A nanobody against a SEA domain-containing protein from Diploscapter pachys

The surface covered by this nanobody was a stretch of β-sheet and two adjoining loops on a SEA domain-containing protein from Diploscapter pachys. The strands presented a mixture of nonpolar, aromatic and charged side chains. One loop carried a valine and a leucine, and the other an exposed glutamate.

Target sequence: MGVPIFAALTLTYIYHATLNLPDLPYSHDLRRAGSEEFRKTARSLSTAIYDLIGDLPGEHRIAVNEFRYHQVLGTLVYLDIYAEKHNHEVHQRLHEAVENGKIGNFTLSNEGFVFRVVRGSFHLILLSKHEVYRDFC

Starting nanobody: QVQLVESGGGLVQSGDSLRLSCTASGRDFSDLVMGWYRQAPGKRRELVADILLSGRGVYADSVKGRFTISRDNTKDTVYLQMNSLKPEDTAVYYCNANDLFYAEDYWGKGTQVTVSS

Predicted complex (target, then binder):
Amino acid sequence: MGVPIFAALTLTYIYHATLNLPDLPYSHDLRRAGSEEFRKTARSLSTAIYDLIGDLPGEHRIAVNEFRYHQVLGTLVYLDIYAEKHNHEVHQRLHEAVENGKIGNFTLSNEGFVFRVVRGSFHLILLSKHEVYRDFC
Amino acid sequence: QVQLVESGGGLVQSGDSLRLSCTASGRDFSDLVMGWYRQAPGKRRELVADILLSGRGVYADSVKGRFTISRDNTKDTVYLQMNSLKPEDTAVYYCNANDLFYAEDYWGKGTQVTVSS
């Protein structure tokens, strides 16, 4: 009986965050999810967010979805945090980082900050990486 | 999706005032960074004013002191008060909405502003 058991990771909650990174130069490559610039920037940002919230109870996964440019705000990033358990400190810690004006090596501005708590089935959320489900079975 | 409807454009004389309105529907207005852009014939579309989620207005240098952007979240409406109009302000004015939750932007159909001497 040597078959590995893949434990299902139950991520019941999604937190959506939009952050404004005014000092991050925007480029065509940063917009393309397959580019080296996108991957390096997304890894650095995901690490910084995980350092901020990863000690909270339960498993967390960070997904950086997209970088966009706004004429006034500059660079915006859209990301999701998947979590096993709802914890109000996720919002509180992100809000504090925004008010302090930095996360990791990134400058933050409060002019483009959005945060929403979303719920969904773990299995459905993993299959729909860029969509939010509210599953009321 | 967001639908944007502009109104208030027209033909005026130099020195006159106009007030443009843009009403948004379909999404939570509180997540929208609203703005006005304009395009004169043969020119590229340029920023006139944005109003950020904080309510802070940001203006092009050419309109500072003459134009005021404001928003009314109870009516899902953004306004552009245009004072001391000049012939150089003649353009089609477009309402813009940037939805910071869904990472989408939307444009109105535009309203013509014509300023004669």

Numbering runs sequentially along each chain and follows no antibody scheme. All the structures and outcomes described here were computed, and none was checked by experiment.

In the starting model, the binder's CDR3 lay across the sheet, meeting target T18, R68, Y78 and their neighbours. CDR2 covered the target's V72, L73 and E111, while binder D28 and D31 in CDR1 formed salt bridges with target R116. Each variant was built on the best design so far and compared with it.

In terms of predicted binding, L53→F/N98→D was a large step backward. Binder L53 in CDR2 had grazed target E111, F113 and V114, and N98 in CDR3 had rested against target H70. The variant could not be placed reliably on the target. A bulkier ring or a partly buried charge might have been responsible, but the two substitutions were not separated.

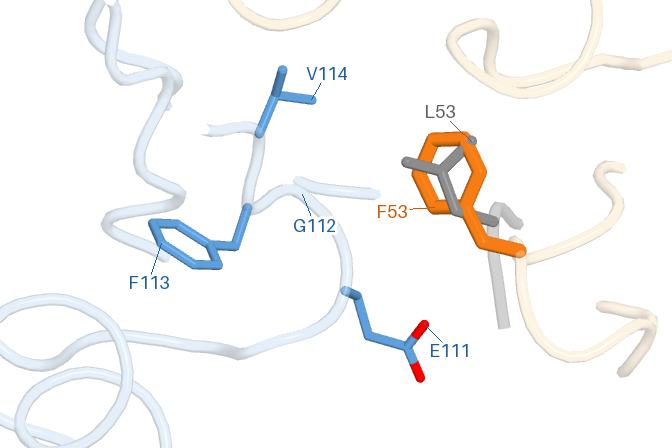
L53→F, laid onto the earlier design's pose beside target E111, G112, F113 and V114, with the old side chain gray, the new one orange and target residues blue. Throughout, dashed lines are the polar contacts of just the one model drawn; the discussion ignores those that don't recur across predictions.

For D31→N/N98→H, the computed verdict was a gain, and both were carried forward. Binder position 31 gave up its salt bridge to target R116, keeping only a slight contact with V114. The histidine stayed against target H70, reached L76 and hydrogen-bonded to Y78. Binder D99 also gained a backbone hydrogen bond to Y78, and L100 met L76. CDR3 appeared more closely seated, although this variant could not assign the gain to either substitution.

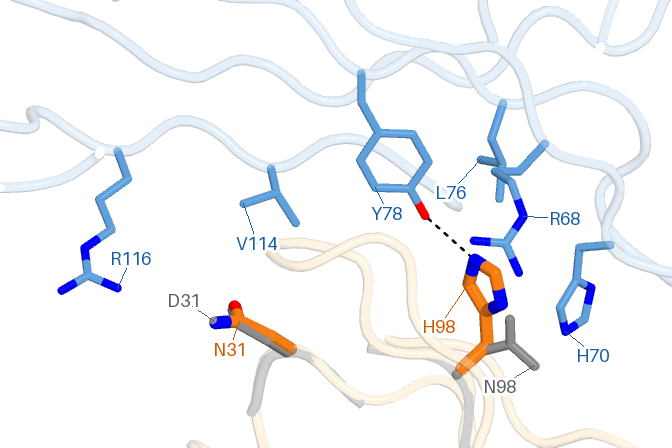
N98→H and D31→N, with target R68, H70, L76, Y78, V114 and R116.

H98→Y seemed inconsequential for predicted binding, and histidine stayed. Tyrosine reproduced the contacts with target H70 and L76 and the hydrogen bond to Y78, suggesting that either polar ring could fill the role. Binder D99 lost its backbone hydrogen bond at no evident net cost.

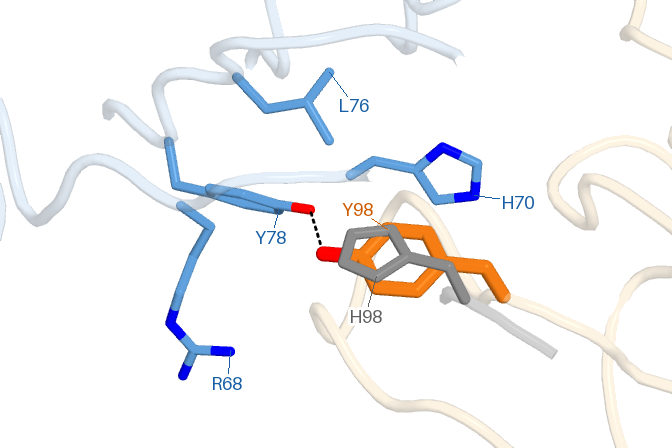
H98→Y, with target R68, H70, L76 and Y78.

With F101→Y, binding was expected to be poorer, so phenylalanine was kept. This CDR3 ring had lain against target H16, R116 and V118, and tyrosine held the first two but lost V118. Binder D28 regained a salt bridge to R116, while D99 lost its bond to Y78. The added hydroxyl may have been unwelcome near the nonpolar valine.

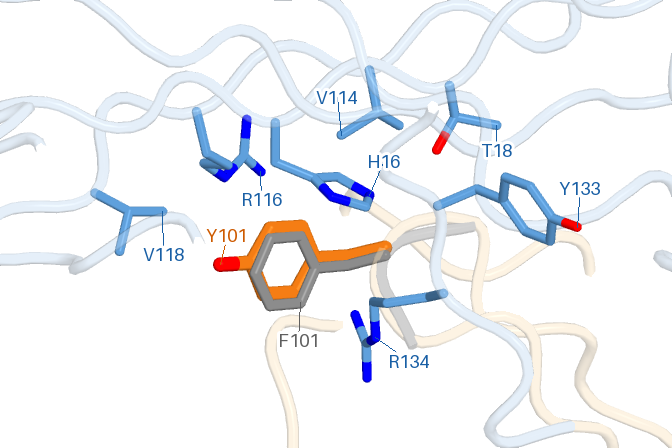
F101→Y, with target H16, T18, V114, R116, V118, Y133 and R134.

D50→N had no appreciable effect on modelled binding and was not adopted. Aspartate and asparagine at this CDR2 position both sat against target V72, and the only contact lost was the D99 backbone bond. Removing the charge while keeping a polar group of the same size apparently offered the valine little.

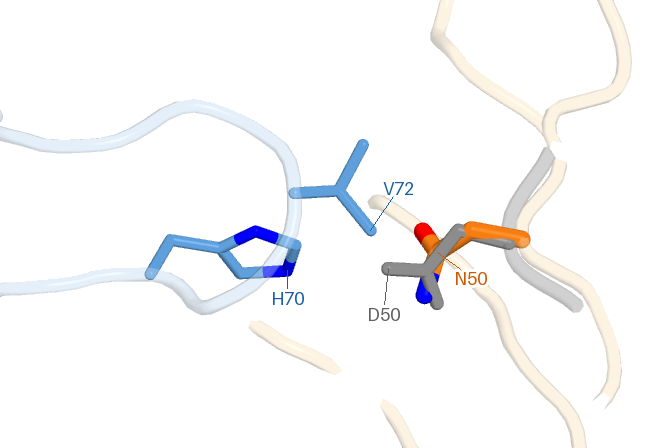
D50→N, with target H70 and V72.

Carrying S54→R, the nanobody was predicted to bind better, and this became the best design so far. The CDR2 serine had hydrogen-bonded to target E111. Arginine reached farther, lying along target N110 and forming a salt bridge with E99 on a target helix. Binder L52 gained contact with V72 and L100 with L73, while H98 left L76 and D99 lost its bond to Y78. A long, positive side chain plausibly suited this acidic edge of the site.

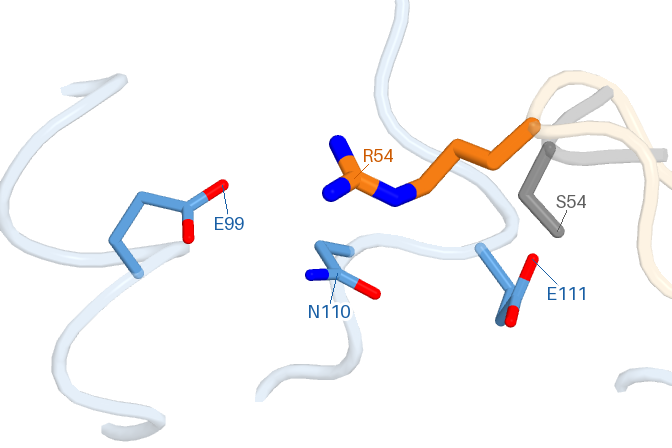
S54→R, with target E99, N110 and E111.

As for predicted binding, D50→V was an improvement, and it was carried forward. Valine kept the contact with target V72 and added H70, and the binder's framework residue L47 met target Q71. The H98 contact with L76 and the D99 backbone bond returned, although R54 lost its salt bridge to target E99 and L100 left L73. Since asparagine had made no difference earlier, the benefit probably came from a nonpolar surface against this loop, beyond the simple removal of charge.

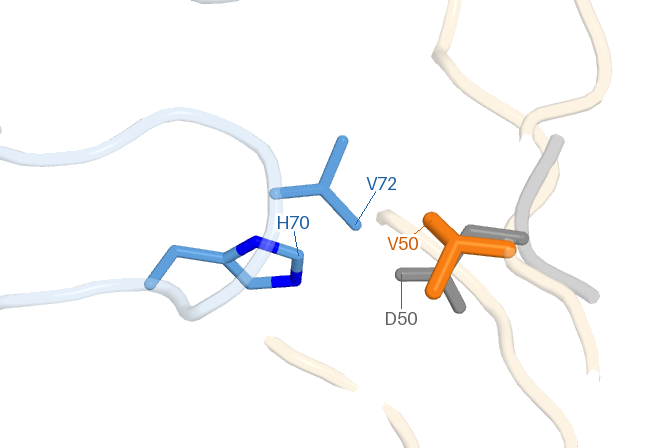
D50→V, with target H70 and V72.

The computed verdict on V33→I/L100→M was neutral, and neither was kept. In CDR1, isoleucine turned a marginal approach to target H70 and L73 into fuller contact. In CDR3, methionine preserved leucine's backbone hydrogen bond to target T18 and its packing against T18, L76, G112 and V114. Both positions appeared to tolerate a similar hydrophobic residue, though opposing effects could have cancelled.

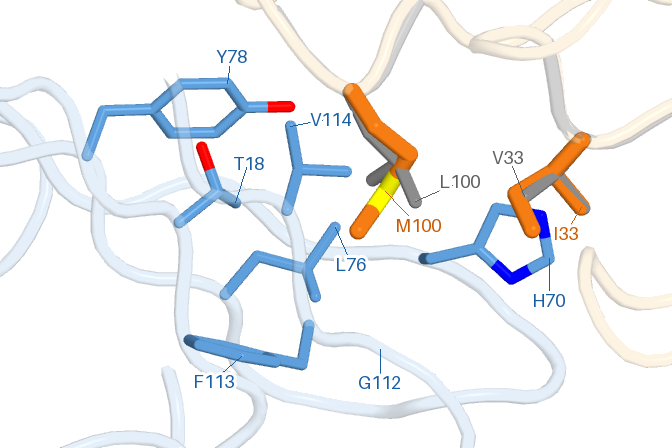
L100→M and V33→I, with target T18, H70, L76, Y78, G112, F113 and V114.

A103→F appeared strongly unfavorable to binding in the model and was dropped. The CDR3 alanine had sat against target R68 and Y78, with a backbone hydrogen bond to R68. Phenylalanine kept these and added T18, E66, L76 and V77, while binder F101 reached V114. However, H98 lost L76, and both H98 and D99 lost their hydrogen bonds to Y78. The ring may have won its extra contacts by disturbing the rest of the loop.

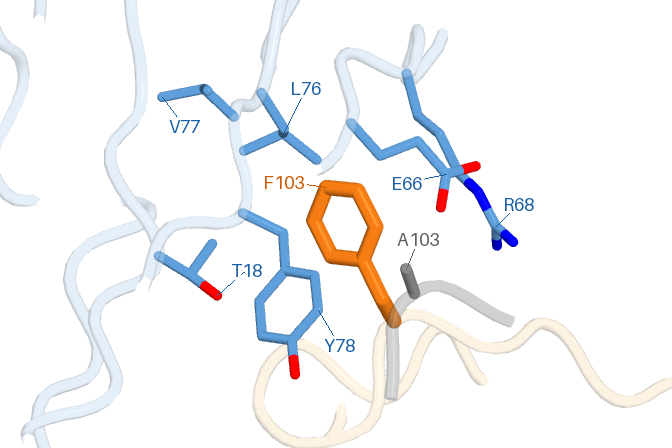
A103→F, with target T18, E66, R68, L76, V77 and Y78.

With L52→S/R54→Y, binding was likely to be much poorer by prediction, and the pair was discarded. Binder L52 had contacted target V72, L73 and E111, whereas serine offered just a hydrogen bond to E111. R54 had lain against N110 and E111, but tyrosine only skimmed N110 and F113. The D99 backbone bond also went. CDR2 had lost both hydrophobic cover and a positive charge, and either could have mattered.

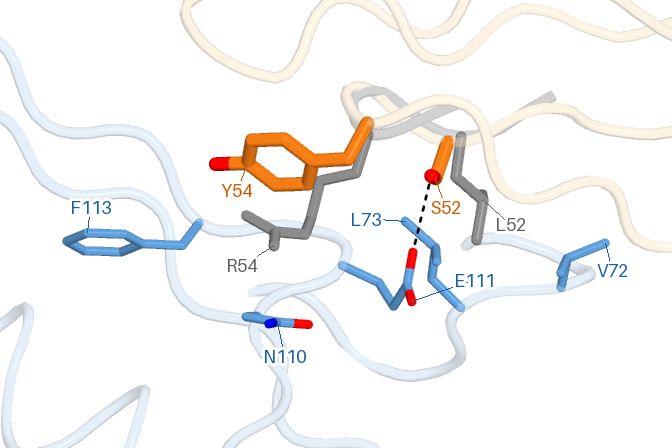
L52→S and R54→Y, with target V72, L73, N110, E111 and F113.

A103→R was strongly unfavorable for predicted binding, so alanine remained. The backbone bond to target R68 and the contact with Y78 survived, but packing against R68 did not. Binder F101 gained V114, while V50 lost H70, L100 lost some contact with T18 and D99 lost its bond to Y78. Charge repulsion from R68 was possible, but the similar result with phenylalanine pointed to size as the shared problem.

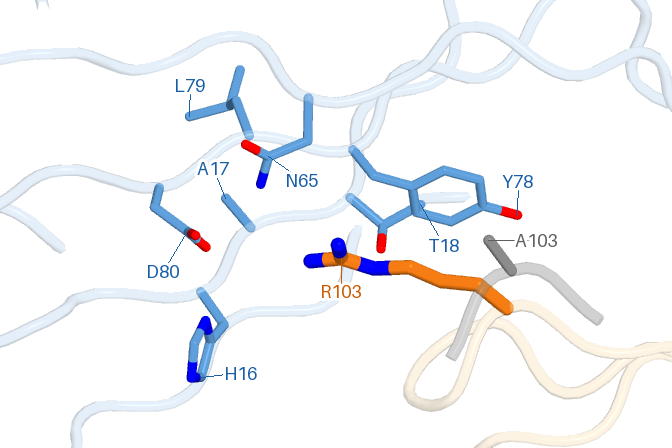
A103→R, with target H16, A17, T18, N65, Y78, L79 and D80.

Carrying D99→P, the nanobody was expected to bind worse, and aspartate was retained. The backbone hydrogen bond to target Y78 dwindled to a faint contact. Binder L100 lost its packing against T18, and F101 picked up V114 and F115. Other variants had shed that hydrogen bond without penalty, so proline's constraint on the CDR3 backbone seemed the likelier cause.

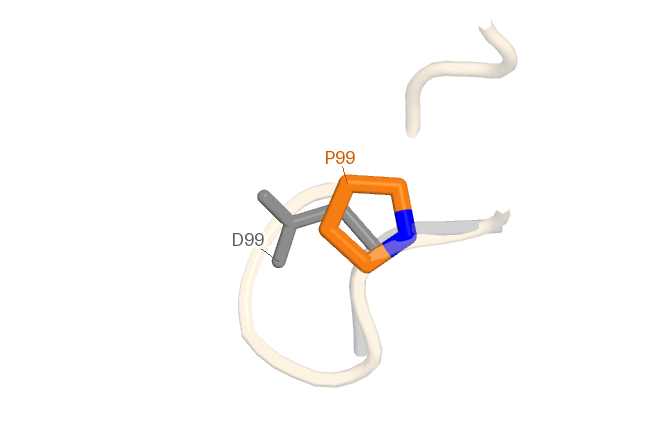
D99→P, with no target residue close enough to be drawn.

In predicted binding, L52→I/A103→W was a large step backward and went no further. No dependable complex emerged to show what became of leucine's contacts with target V72, L73 and E111, or alanine's with R68 and Y78. Tryptophan fitted the pattern of trouble with bulk at binder position 103, but the effect of isoleucine remained unknown.

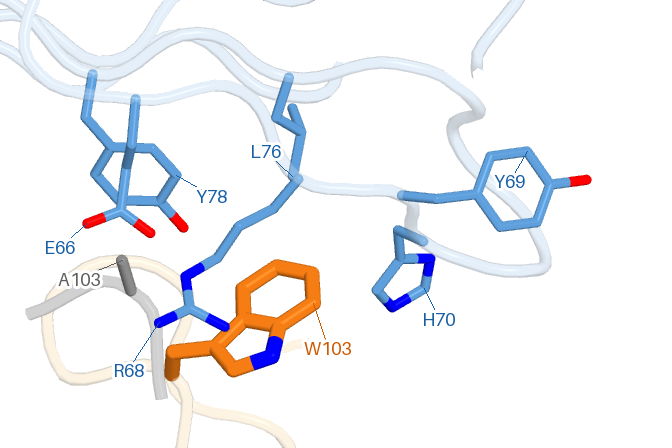
A103→W, with target E66, R68, Y69, H70, L76 and Y78.

For V33→Y/R54→L, the computed verdict was a heavy loss, and both were left behind. Binder V33 had lain at the fringe of target H70 and L73, and R54 against N110 and E111. The variant had no convincing placement, so contacts could not explain the result. Tyrosine may have crowded the first loop, or leucine may have matched the polar second loop poorly.

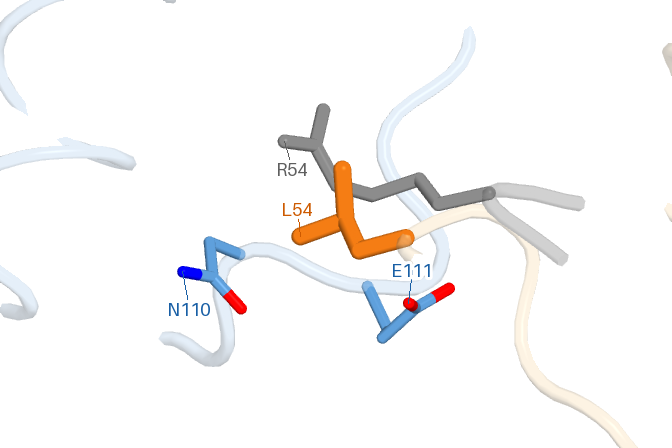
R54→L, with target N110 and E111.

L100→D seemed very damaging to modelled binding, and leucine stayed. It had filled the patch formed by target T18, L76, G112 and V114 while its backbone bonded to T18. With aspartate, no trustworthy binding arrangement was found. Burying a carboxylate on this largely nonpolar patch would be costly, a reading consistent with the earlier tolerance of methionine.

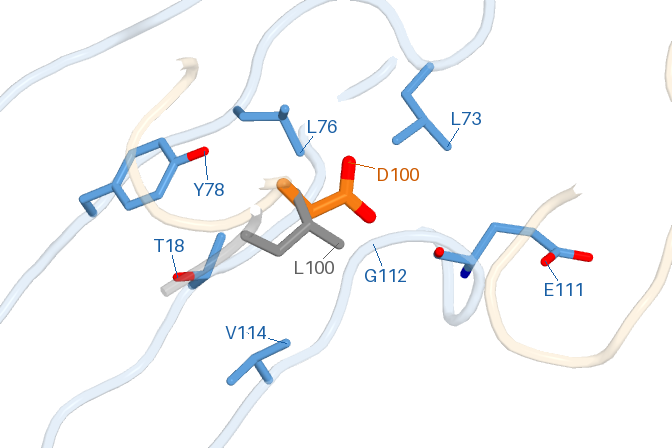
L100→D, laid onto the earlier design's pose, with target T18, L73, L76, Y78, E111, G112 and V114.

With F101→W/A103→Y, binding was expected to be far poorer, and neither was adopted. Tryptophan kept target H16 and R116 but exchanged V118 for V114. Tyrosine touched T18, R68 and Y78 and hydrogen-bonded to the backbone of V77 and Y78, but alanine's backbone bond to R68 was gone. Binder L47 lost Q71, V50 lost H70 and H98 lost its bond to Y78. Together, the larger rings may have pried the binder off the neighbouring loop.

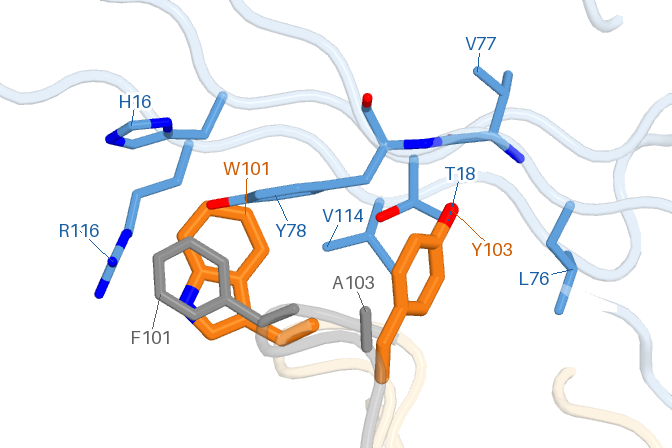
A103→Y and F101→W, with target H16, T18, L76, V77, Y78, V114 and R116.

H98→N was favorable for predicted binding and was kept, restoring the starting residue. Asparagine retained only target H70, giving up L76 and the hydrogen bond to Y78. Binder D99 lost its bond to Y78 too, and L100 left V114. The contacts did not explain the improvement. It hinted that D31→N had driven the earlier paired gain, although the intervening substitutions could have changed what position 98 preferred.

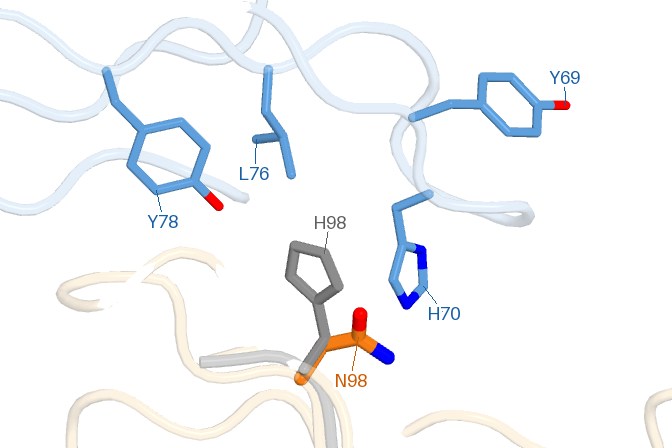
H98→N, with target Y69, H70, L76 and Y78.

Carrying S30→M, the nanobody was predicted to bind much like the best design so far, and serine stayed. This CDR1 residue had only brushed target R116, and methionine made no lasting contact, as might be expected at the rim of an interface.

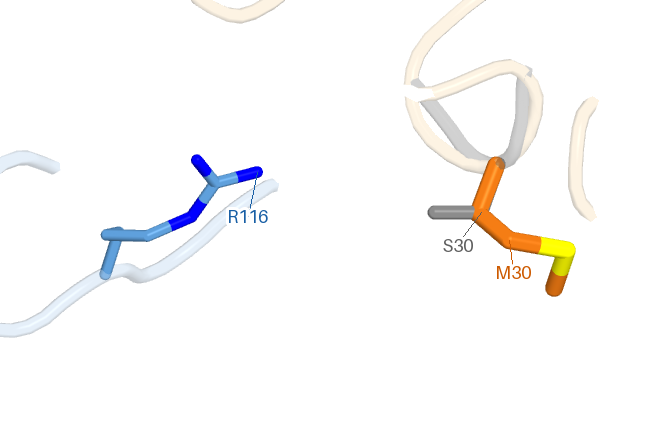
S30→M, with target R116.

The best design overall carried D31→N, D50→V and S54→R. It was predicted to bind far better than the starting nanobody, with a confidently modelled interface in which binder N31 hydrogen-bonded to target R116.

Final nanobody: QVQLVESGGGLVQSGDSLRLSCTASGRDFSNLVMGWYRQAPGKRRELVAVILLRGRGVYADSVKGRFTISRDNTKDTVYLQMNSLKPEDTAVYYCNANDLFYAEDYWGKGTQVTVSS

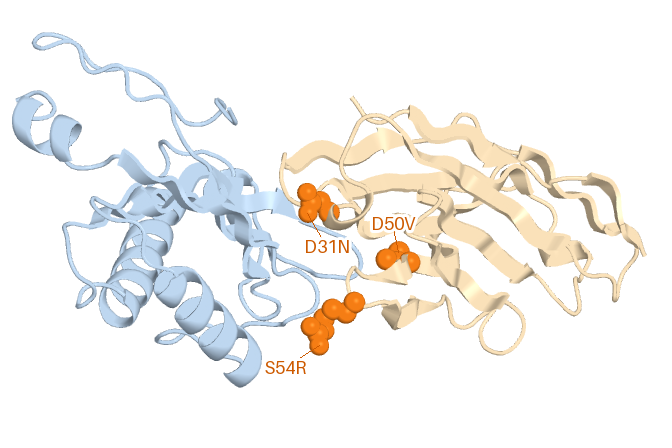
The whole final complex, with the target pale blue, the binder pale orange and the side chains that differ from the start as orange spheres.

On the target's sheet, the predictions favored a closely fitted CDR3. That meant an aliphatic residue such as leucine at binder position 100 over target T18, L76 and G112, phenylalanine at 101 against H16, R116 and V118, and a small alanine at 103 beside Y78. The backbones of positions 100 and 103 bonded to T18 and R68, respectively. At 98, a compact, neutral asparagine was ultimately preferred beside target H70.

Around the target's V72 loop, the predictions favored nonpolar cover from binder L47, V50, L52 and V58, with valine at 50 the one directly tested gain. Near target N110 and E111 they favored arginine at 54, alongside the untested R56 and its salt bridge to E111. They argued against a negative charge at 100, bulk at 103, proline at 99 and tyrosine at 101. Additional contacts alone were a poor guide to predicted binding, particularly when a larger side chain gained them at its neighbours' expense.